# Reading an Antibody Interface on a Yippee-like Protein

The target is a yippee-like protein from the fern family Pteridaceae, and the sequence shown may be one domain of it.

Target sequence: MEGPRIYSCSKCRSSIAFHDDIISKAFHGKKGRAYLFADVSGVDIGPKVDRPLLTGLHTVADIKCSNCHELLGWKYLKAYEVSQKYKEGKYILEKATIMKENW

The binder is an antibody Fv, a heavy and a light variable domain. Residues are numbered sequentially along each chain as shown.

Starting design: VH: QVQLQESGAELMKPGASVKLSCKTSGYTFTGSLMEWLKQRPGHGLEWVGEIFPAAGYAKYNEKFKGRATFTADTSSNMAYMQLSSLTTEDSAIYYCARTEIGDHPSLDYWGQGTSVTVSS VL: DIVMTQSPSSLSVSAGEKVTLSCKSSQSLLDYFTDINGLAWYQQKPGQAPKLLIYGADFRESGVPDRFTGSGSGTDFTLTISSVQAEDLAVYYCQNARLGSRTFGAGTKLELK

Predicted structure:
Amino acid sequence: MEGPRIYSCSKCRSSIAFHDDIISKAFHGKKGRAYLFADVSGVDIGPKVDRPLLTGLHTVADIKCSNCHELLGWKYLKAYEVSQKYKEGKYILEKATIMKENW
Amino acid sequence: QVQLQESGAELMKPGASVKLSCKTSGYTFTGSLMEWLKQRPGHGLEWVGEIFPAAGYAKYNEKFKGRATFTADTSSNMAYMQLSSLTTEDSAIYYCARTEIGDHPSLDYWGQGTSVTVSS
Amino acid sequence: DIVMTQSPSSLSVSAGEKVTLSCKSSQSLLDYFTDINGLAWYQQKPGQAPKLLIYGADFRESGVPDRFTGSGSGTDFTLTISSVQAEDLAVYYCQNARLGSRTFGAGTKLELK
Repeated sequence: MEGPRIYSCSKCRSSIAFHDDIISKAFHGKKGRAYLFADVSGVDIGPKVDRPLLTGLHTVADIKCSNCHELLGWKYLKAYEVSQKYKEGKYILEKATIMKENW
Repeated sequence: QVQLQESGAELMKPGASVKLSCKTSGYTFTGSLMEWLKQRPGHGLEWVGEIFPAAGYAKYNEKFKGRATFTADTSSNMAYMQLSSLTTEDSAIYYCARTEIGDHPSLDYWGQGTSVTVSS
Repeated sequence: DIVMTQSPSSLSVSAGEKVTLSCKSSQSLLDYFTDINGLAWYQQKPGQAPKLLIYGADFRESGVPDRFTGSGSGTDFTLTISSVQAEDLAVYYCQNARLGSRTFGAGTKLELK
């Protein structure tokens, strides 16, 4: 039986994101490689913080698994560089915090 | 395959203007920054500036501000750099290069370069 | 502006030798949130455009031979060629790859004896 390819929280296996929602795999977080997703589910959004990234200033919020509270990545809230605005409203999930499900 | 094809060599007089072109193919032109770089013989690389084709938004190295103008034609996937008030210091090879999409904005594809010679 | 300083300015070696090229930045290039350094290395062979070799200080671009290794963090970076080959004759540039403020080192010219 083929279902959608999903990523789940690596700690508690709660469903987080669809593989088909990946926008880019060319990102990084503290724990290594990260993927930019158009949408995620099952996460709690933390407080806003400003980060001076290599691609300019961004306002982001950390995201945690709603079930087990594991830090999974962050949400881009605002990008101050015009070329970077494609990230706004999108989510980073660190690869080490997620696992493939139904693959 | 990504390709950036630049226009041919230019021989110019001081005080003139030149317009260089960069034809792109093999990727989504509007999704990446296009960078322009200058290299004089025996010298290193100097960033002239960049344009985001989707918005027509350009940034310039202060050294070239007021003399360099970047434009983009998204219907033909063409980027242009115009440089005015030429001096012999502008004699160089000029490159267009694409910024890699992601969080590490390196220049992953380059044109072959356009030689501009300004002689008095 | 972030100043990029490369050394040596030129280097003459025999084929098969290991070479190490230095690049120093006037400010840290480390992104503390991602642990990625905003540093790239480019190779420019005679008569050619520069070619991306290394991004993020130590990630090899696709198609780049294993003999090329980037290392370092913060302000001090190194490009190592483990066994120089004839086709490695080039000028090597490091770059502050931060968006909107690109600065390059002056280059290291690698010559073969």

All structures and binding changes below are computed; nothing here has been measured.

The site combines several surfaces. One target loop, Ala26 to Lys30, offers an aromatic ring, a histidine and a positive charge. A second, Leu53 to Thr55, is mostly greasy. A helix contributes Val82, Ser83, Gln84 and Tyr86, with acidic Glu81 just before it, and strands supply Arg51, Pro52 and Trp74. In the starting model, the heavy chain covers the helix and reaches the first loop through CDR-H3. The light chain grips the leucine loop and Lys30, mainly through CDR-L1.

## 1. Candidate light Y55R

Light Tyr55 is a framework residue beside the CDRs. In the working design it hydrogen-bonds to target Arg33. This mutation replaces the ring with a positively charged chain.

For the binder in complex with the target, Y55R is predicted to be a strongly affinity-reducing change, so the working design stands. Arg55 makes no steady contact with the target, although heavy Ile101 now meets target Tyr86. A likely reason is charge: two arginines facing each other should repel.

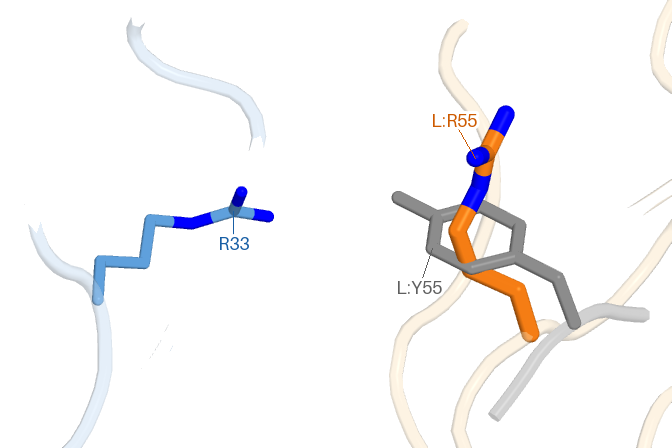
Light Y55R, with the old side chain in gray, the new one in orange and target Arg33 in blue. Only one of the repeated predictions is pictured each time, with dashes for its possible hydrogen bonds; the text counts only contacts that most of the models share.

## 2. Candidate light L99M

Light Leu99 is in CDR-L3. Its backbone pairs with the backbone of target Leu54, while its side chain rests against Thr55 and Gln84. Methionine is also greasy, but longer and unbranched.

Introduce L99M and what you get is, by prediction, about the same binding; the working design is unchanged. Met99 keeps the backbone pairing and the Thr55 contact but loses Gln84. Similar size and greasiness may explain the tolerance.

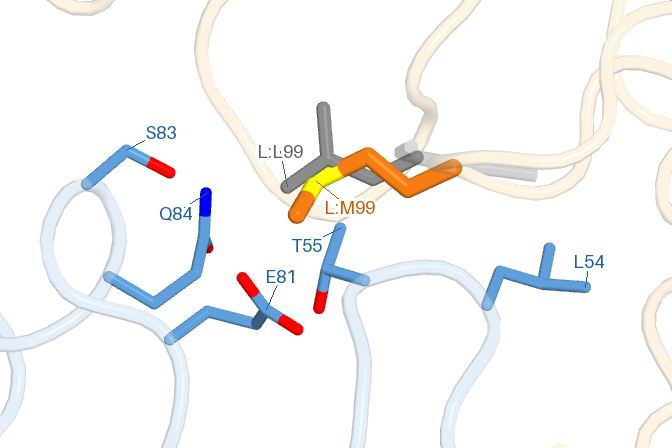
Light L99M beside target residues Leu54, Thr55, Glu81, Ser83 and Gln84.

## 3. Candidate light T34Y

Light Thr34, in CDR-L1, sits close to target His28, Gly29 and Lys30 without a firm contact. Tyrosine puts a large aromatic ring in that small space.

The annotation for T34Y reads: probably a worse binder. It is not carried forward. Tyr34 does reach Gly29, Leu53 and Trp74, with a hydrogen bond to Trp74. Meanwhile, the backbone hydrogen bond from light Tyr32 to Lys30 disappears, and light Asp31 and Asp35 each lose some packing. The ring's bulk probably disturbs its neighbors more than its own contacts repay.

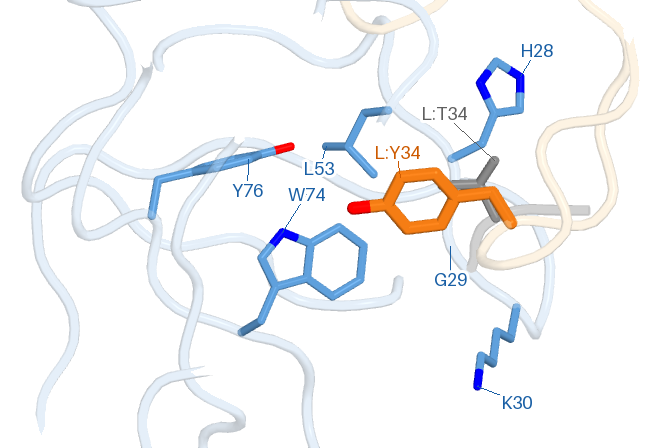
Light T34Y among target residues His28, Gly29, Lys30, Leu53, Trp74 and Tyr76.

## 4. Candidate light F33W

Light Phe33, also in CDR-L1, lies against target Arg51, Pro52 and Leu53. Tryptophan keeps the aromatic character and adds size.

Binding strength for the F33W variant seems level with the running best, as far as the model can tell, and the working design stays. Trp33 touches the same three residues. This patch appears to accept either large aromatic side chain.

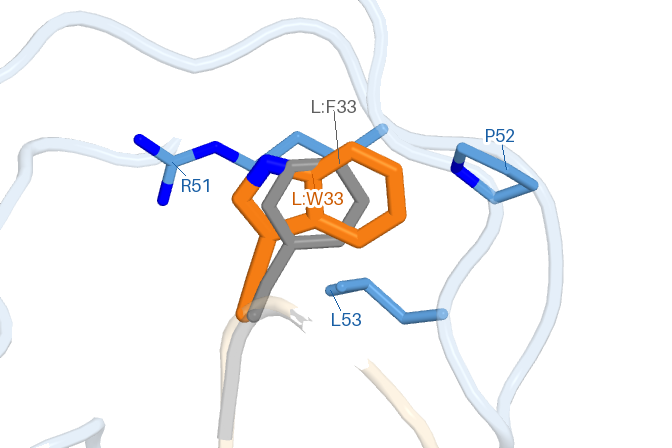
Light F33W against target residues Arg51, Pro52 and Leu53.

## 5. Candidate light D31R

Light Asp31 packs against target Leu53 and Leu54, and its side chain hydrogen-bonds to the backbone of Leu54. Arginine reverses the charge and is much longer.

For the modelled complex, D31R is an affinity-reducing change, and it is set aside. Arg31 still covers the two leucines and adds Pro52, but the hydrogen bond is gone. Nearby, light Asp35 loses its salt bridge with target Lys30. Placing a positive charge in a region that already holds Lys30 is a plausible cause.

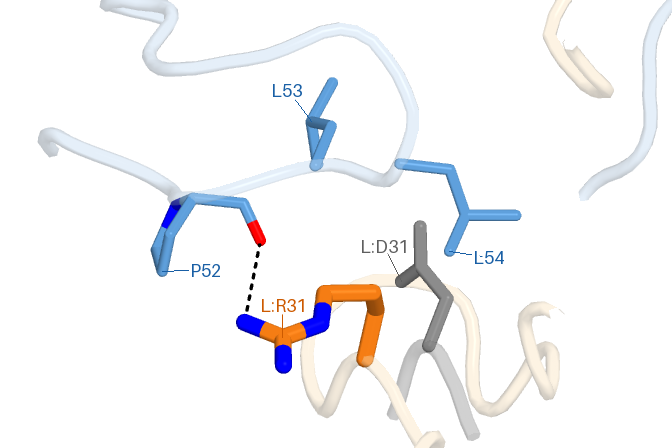
Light D31R beside target residues Pro52, Leu53 and Leu54.

## 6. Candidate light D35E

Light Asp35 forms a salt bridge with target Lys30 and packs along it. Glutamate carries the same charge on a slightly longer chain.

Introduce D35E and the predicted result is essentially no shift in binding, so the working design remains. Glu35 still lies against Lys30, though the salt bridge is no longer seen, and light Tyr32 loses its backbone hydrogen bond to the same lysine. The retained negative charge may be enough to keep this spot favorable.

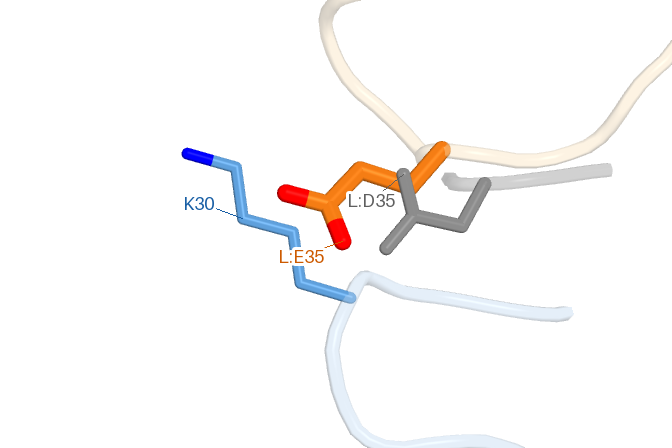
Light D35E facing target Lys30.

## 7. Candidate light L99V

This mutation returns to light Leu99, which pairs with the backbone of target Leu54 and packs against Thr55 and Gln84. Valine is greasy too, but shorter.

The annotation for L99V reads: probably a much worse binder. The working design does not change. Val99 keeps the backbone pairing and Thr55 but loses Gln84, exactly as methionine does at this position. The listed contacts therefore do not explain the gap between the two; valine's smaller size is only a possible factor.

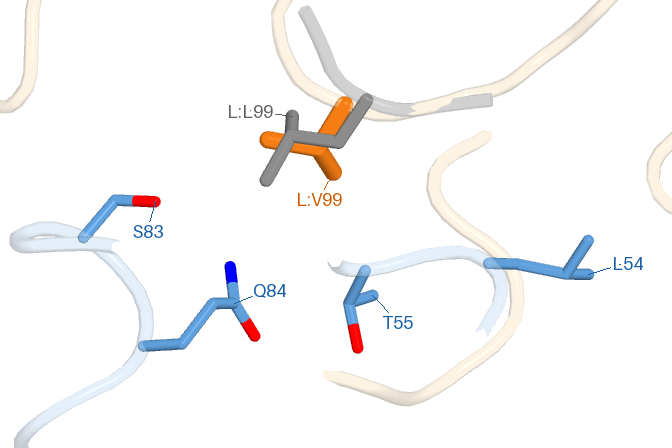
Light L99V beside target residues Leu54, Thr55, Ser83 and Gln84.

## 8. Candidate heavy D103N

Heavy Asp103, in CDR-H3, pairs backbone to backbone with target Ala26 and packs against Phe27 and His28. Its side chain hydrogen-bonds to both the backbone and the side chain of His28. Asparagine is similar in size but uncharged.

Binding strength for the D103N variant seems higher than for the running best, by prediction, so it becomes the working design. Asn103 keeps the Ala26 pairing, Phe27 and the bond to the His28 backbone, but loses its contacts with the His28 side chain. Heavy Glu100 now meets Ala26, and heavy Ile101 engages Tyr86. Perhaps a polar, neutral side chain suits this loop better than a charged one.

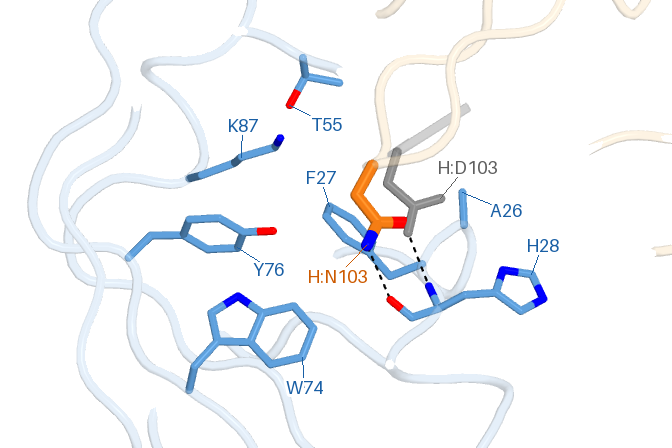
Heavy D103N near target residues Ala26, Phe27, His28, Thr55, Trp74, Tyr76 and Lys87.

## 9. Candidate heavy L33S/P105N with light G38N/F59H

Four mutations arrive together. Heavy Leu33 packs against target Ser83, heavy Pro105 against Thr55, and light Phe59 against His28. Light Gly38 only comes near Leu54. The replacements are all more polar.

For the binder in complex with the target, this combination is predicted to be a strongly affinity-reducing change, and it is dropped. The model finds no dependable placement, so new contacts cannot be read. Losing greasy surface at several points may contribute, but no single mutation can be blamed.

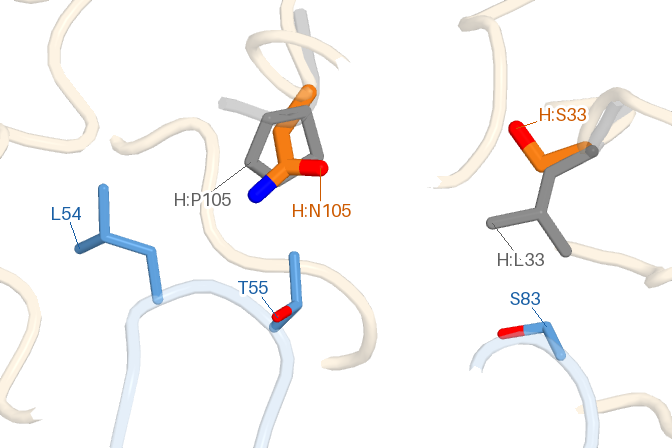
Heavy L33S and P105N, laid onto the earlier design's pose, with target residues Leu54, Thr55 and Ser83.

## 10. Candidate heavy I101P

In the working design, heavy Ile101 of CDR-H3 packs against target Tyr86 and hydrogen-bonds to it through its backbone. Proline is smaller and more rigid.

Introduce I101P and what you get is a predicted improvement in binding; this is the new working design. Yet Pro101 gives up both Tyr86 contacts and merely approaches Ala26. Heavy Glu100 and Gly102 also lose contacts, while heavy Pro105 gains Leu54. The contacts do not explain the gain.

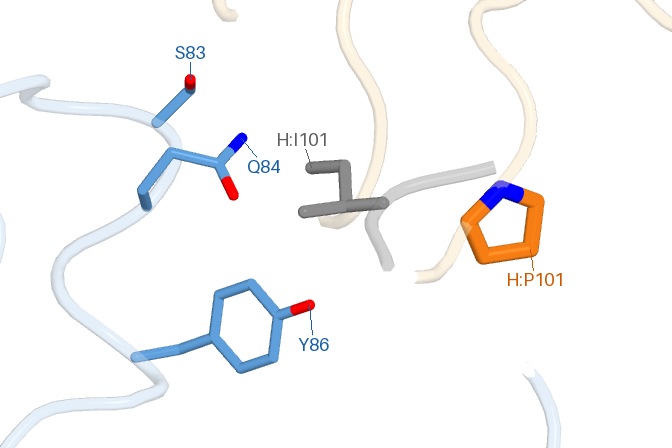
Heavy I101P near target residues Ser83, Gln84 and Tyr86.

## 11. Candidate heavy Y57A

Heavy Tyr57, in CDR-H2, lays its ring against target Val82 on the helix. Alanine removes nearly all of that side chain.

The annotation for Y57A reads: probably a neutral change. The working design is kept. Ala57 has only a faint contact with Val82, and light Leu99 loses Gln84. The ring's packing seems to contribute little here.

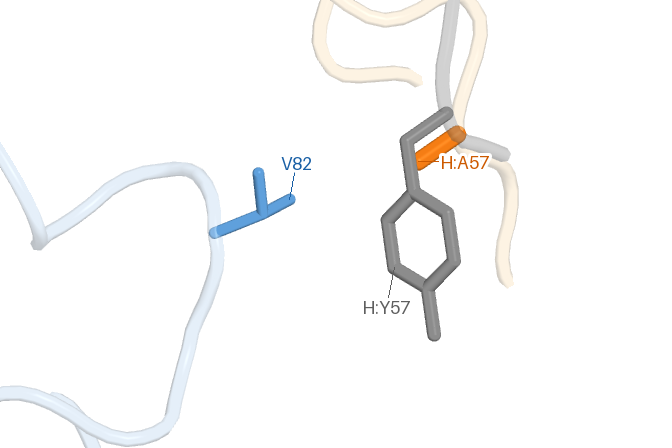
Heavy Y57A beside target Val82.

## 12. Candidate heavy L33R

Heavy Leu33, in CDR-H1, packs against target Ser83, close to Glu81. Arginine brings length and a positive charge.

Binding strength for the L33R variant seems lower than for the running best in the model, so it is not adopted. Arg33 gains a salt bridge with Glu81 and a hydrogen bond to Ser83, while light Leu99 loses Gln84. The new contacts look attractive, yet the prediction falls; the cost of placing a charge where a greasy side chain sat may outweigh them.

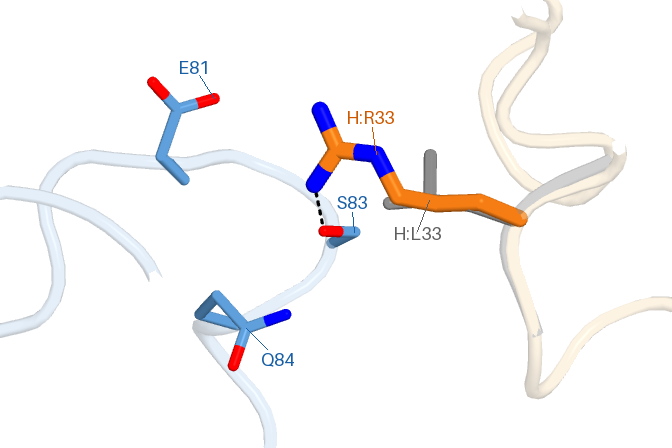
Heavy L33R near target residues Glu81, Ser83 and Gln84.

## 13. Candidate heavy G102T/P105N with light T34I/I36M

Heavy Gly102 skims several target residues in both loops and the helix. Heavy Pro105 packs against Leu54 and Thr55. Light Thr34 pairs backbone to backbone with Lys30 and touches Trp74, and light Ile36 packs against His28 and Leu54.

For the modelled complex, the four together are an affinity-reducing change, and the working design holds. Thr102 now packs against Ala26. Asn105 swaps its packing for a hydrogen bond to the Leu54 backbone, Ile34 loses the Lys30 pairing, and Met36 keeps its contacts. Lost greasy packing at heavy 105 is one possible factor, but the set does not separate the effects.

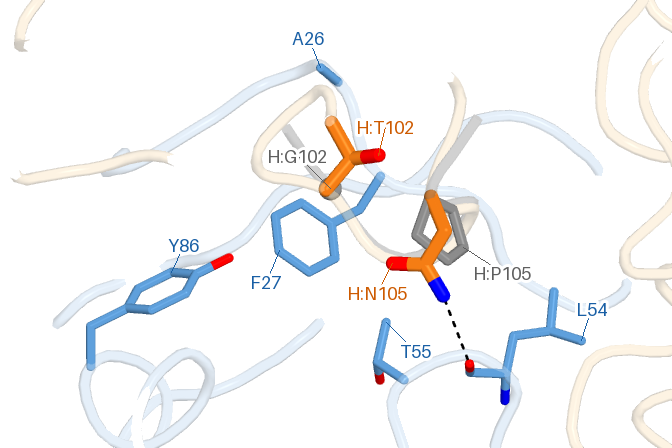
Heavy G102T and P105N near target residues Ala26, Phe27, Leu54, Thr55 and Tyr86.

## 14. Candidate light F59W

Light Phe59, in CDR-L2, packs its ring against target His28. Tryptophan is a larger aromatic.

Introduce F59W and the expected result is about the same binding, with the working design unchanged. Trp59 still lies against His28, which suggests that either aromatic ring serves there.

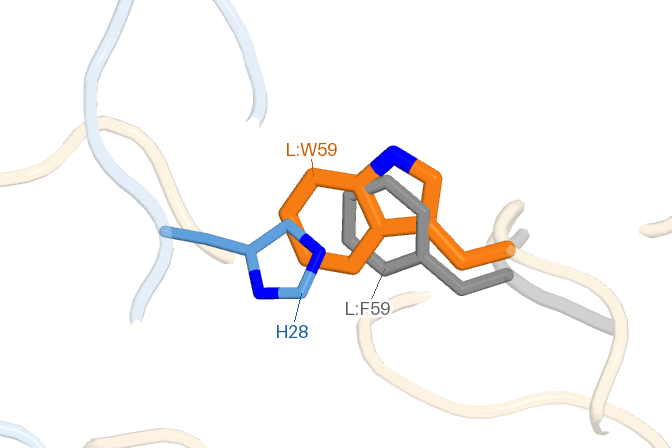
Light F59W against target His28.

## 15. Candidate heavy S32A/G102T/H104T with light D31E

Heavy Ser32 has no steady target contact, and heavy Gly102 only skims the surface. Heavy His104 packs against target His28 and hydrogen-bonds to the Ala26 backbone. Light Asp31 covers Leu53 and Leu54 and bonds to the Leu54 backbone.

The annotation for this set reads: probably a better binder. All four mutations enter the working design. Thr102 packs against Ala26 and Phe27, Thr104 keeps only His28, and Glu31 preserves every Asp31 contact. Heavy Pro101 now engages Tyr86. Added side-chain surface at heavy 102 may help, but the gain belongs to the group.

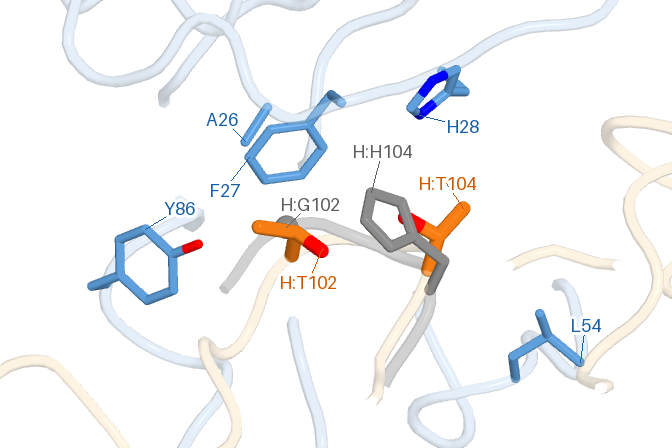
Heavy G102T and H104T near target residues Ala26, Phe27, His28, Leu54 and Tyr86.

## 16. Candidate heavy Y57M/P101S with light G38E/F59T

Heavy Tyr57 packs against target Val82, and heavy Pro101 both packs against and hydrogen-bonds to Tyr86. Light Gly38 sits near Leu54, and light Phe59 packs against His28.

Binding strength for this variant seems far lower than for the running best, by prediction, and the working design stays. No trustworthy pose emerges, so the new contacts remain unknown. Loss of the aromatic ring at light 59 may matter, but the four effects cannot be separated.

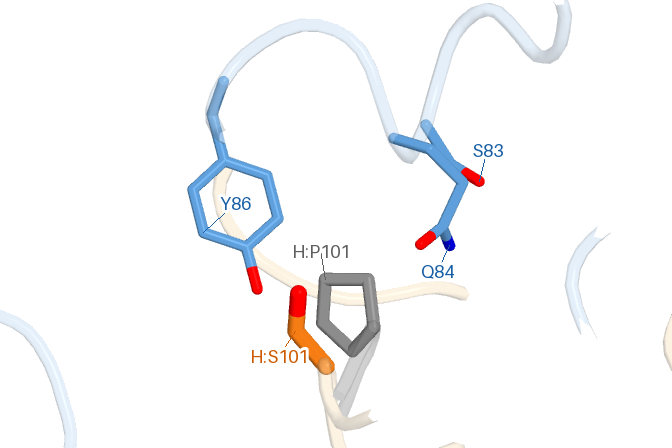
Heavy P101S, laid onto the earlier design's pose, with target residues Ser83, Gln84 and Tyr86.

## 17. Candidate heavy Y57W

Heavy Tyr57 again packs against target Val82. Tryptophan offers a larger ring.

For the binder in complex with the target, Y57W is predicted to be an affinity-neutral change, and it is not carried forward. Trp57 makes the same contact. With alanine also level here, side-chain size at this position seems to matter little.

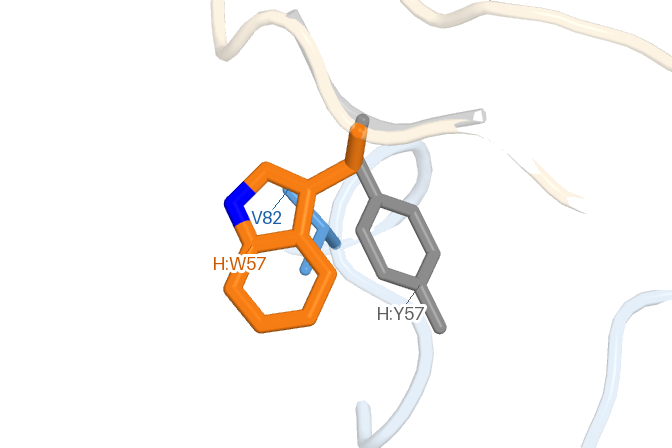
Heavy Y57W against target Val82.

## 18. Candidate heavy T104N with light E31M/D35W/L99N

Heavy Thr104 packs against target His28. Light Glu31 covers Leu53 and Leu54 and bonds to the Leu54 backbone, light Asp35 holds Lys30 by a salt bridge, and light Leu99 pairs with Leu54 and packs against Thr55 and Gln84.

Introduce all four and what you get is a large predicted decline in binding; the working design stands. Met31 loses its hydrogen bond, Trp35 loses the salt bridge, and Asn99 trades Gln84 for Gly56 and a hydrogen bond to Glu81. Removing two negative charges near Lys30 is a likely contributor, though not an isolated one.

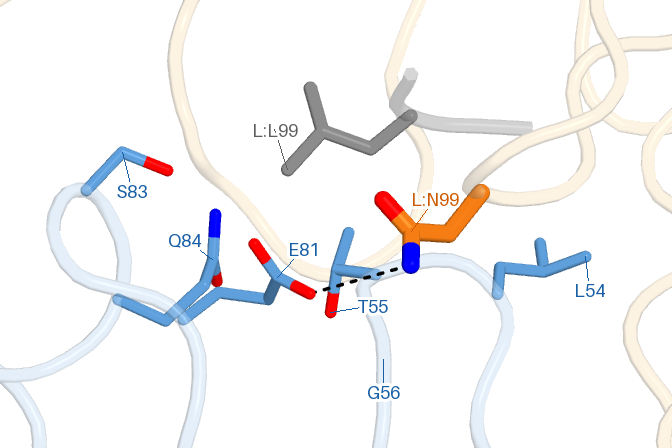
Light L99N near target residues Leu54, Thr55, Gly56, Glu81, Ser83 and Gln84.

## The design that emerges

The overall best is candidate 15, which combines heavy S32A, I101P, G102T, D103N and H104T with light D31E. It is predicted to bind far better than the starting design.

Final design: VH: QVQLQESGAELMKPGASVKLSCKTSGYTFTGALMEWLKQRPGHGLEWVGEIFPAAGYAKYNEKFKGRATFTADTSSNMAYMQLSSLTTEDSAIYYCARTEPTNTPSLDYWGQGTSVTVSS VL: DIVMTQSPSSLSVSAGEKVTLSCKSSQSLLEYFTDINGLAWYQQKPGQAPKLLIYGADFRESGVPDRFTGSGSGTDFTLTISSVQAEDLAVYYCQNARLGSRTFGAGTKLELK

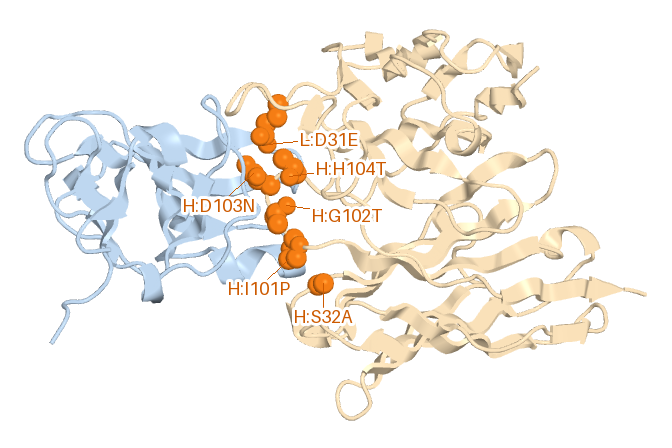
The whole final complex, with the target in pale blue, the binder in pale orange and the side chains that differ from the start as orange spheres.

## What this target wants from a binder

Around Lys30 and the leucine loop, the predictions favor negative charge. Light 31 works as aspartate or glutamate, each bonding to the Leu54 backbone, and arginine there is worse. Light 35 tolerates either acid. Light 55 should stay tyrosine rather than add a positive charge near Arg33.

Aromatic rings suit light 33 and light 59, where phenylalanine and tryptophan score alike. Light 34 favors threonine over bulky tyrosine. Light 99 accepts leucine or methionine, but valine is predicted to be much worse, for reasons the contacts leave open.

In CDR-H3, asparagine is favored over aspartate at heavy 103, and proline over isoleucine at heavy 101. Threonine at heavy 102 and 104 comes with a winning group, so its own value is uncertain; at 102 it also appears in a losing one. Proline at heavy 105 is the safer choice, since asparagine appears only in losing groups. On the helix side, leucine at heavy 33 is preferred to arginine, despite arginine's extra contacts, while heavy 57 is permissive. Heavy Lys59 pairs with Glu81 and heavy Phe52 packs against Val82 and Ser83, but neither has been varied.

The broad lesson is to match charge and size to each patch, and not to assume that more contacts mean stronger predicted binding.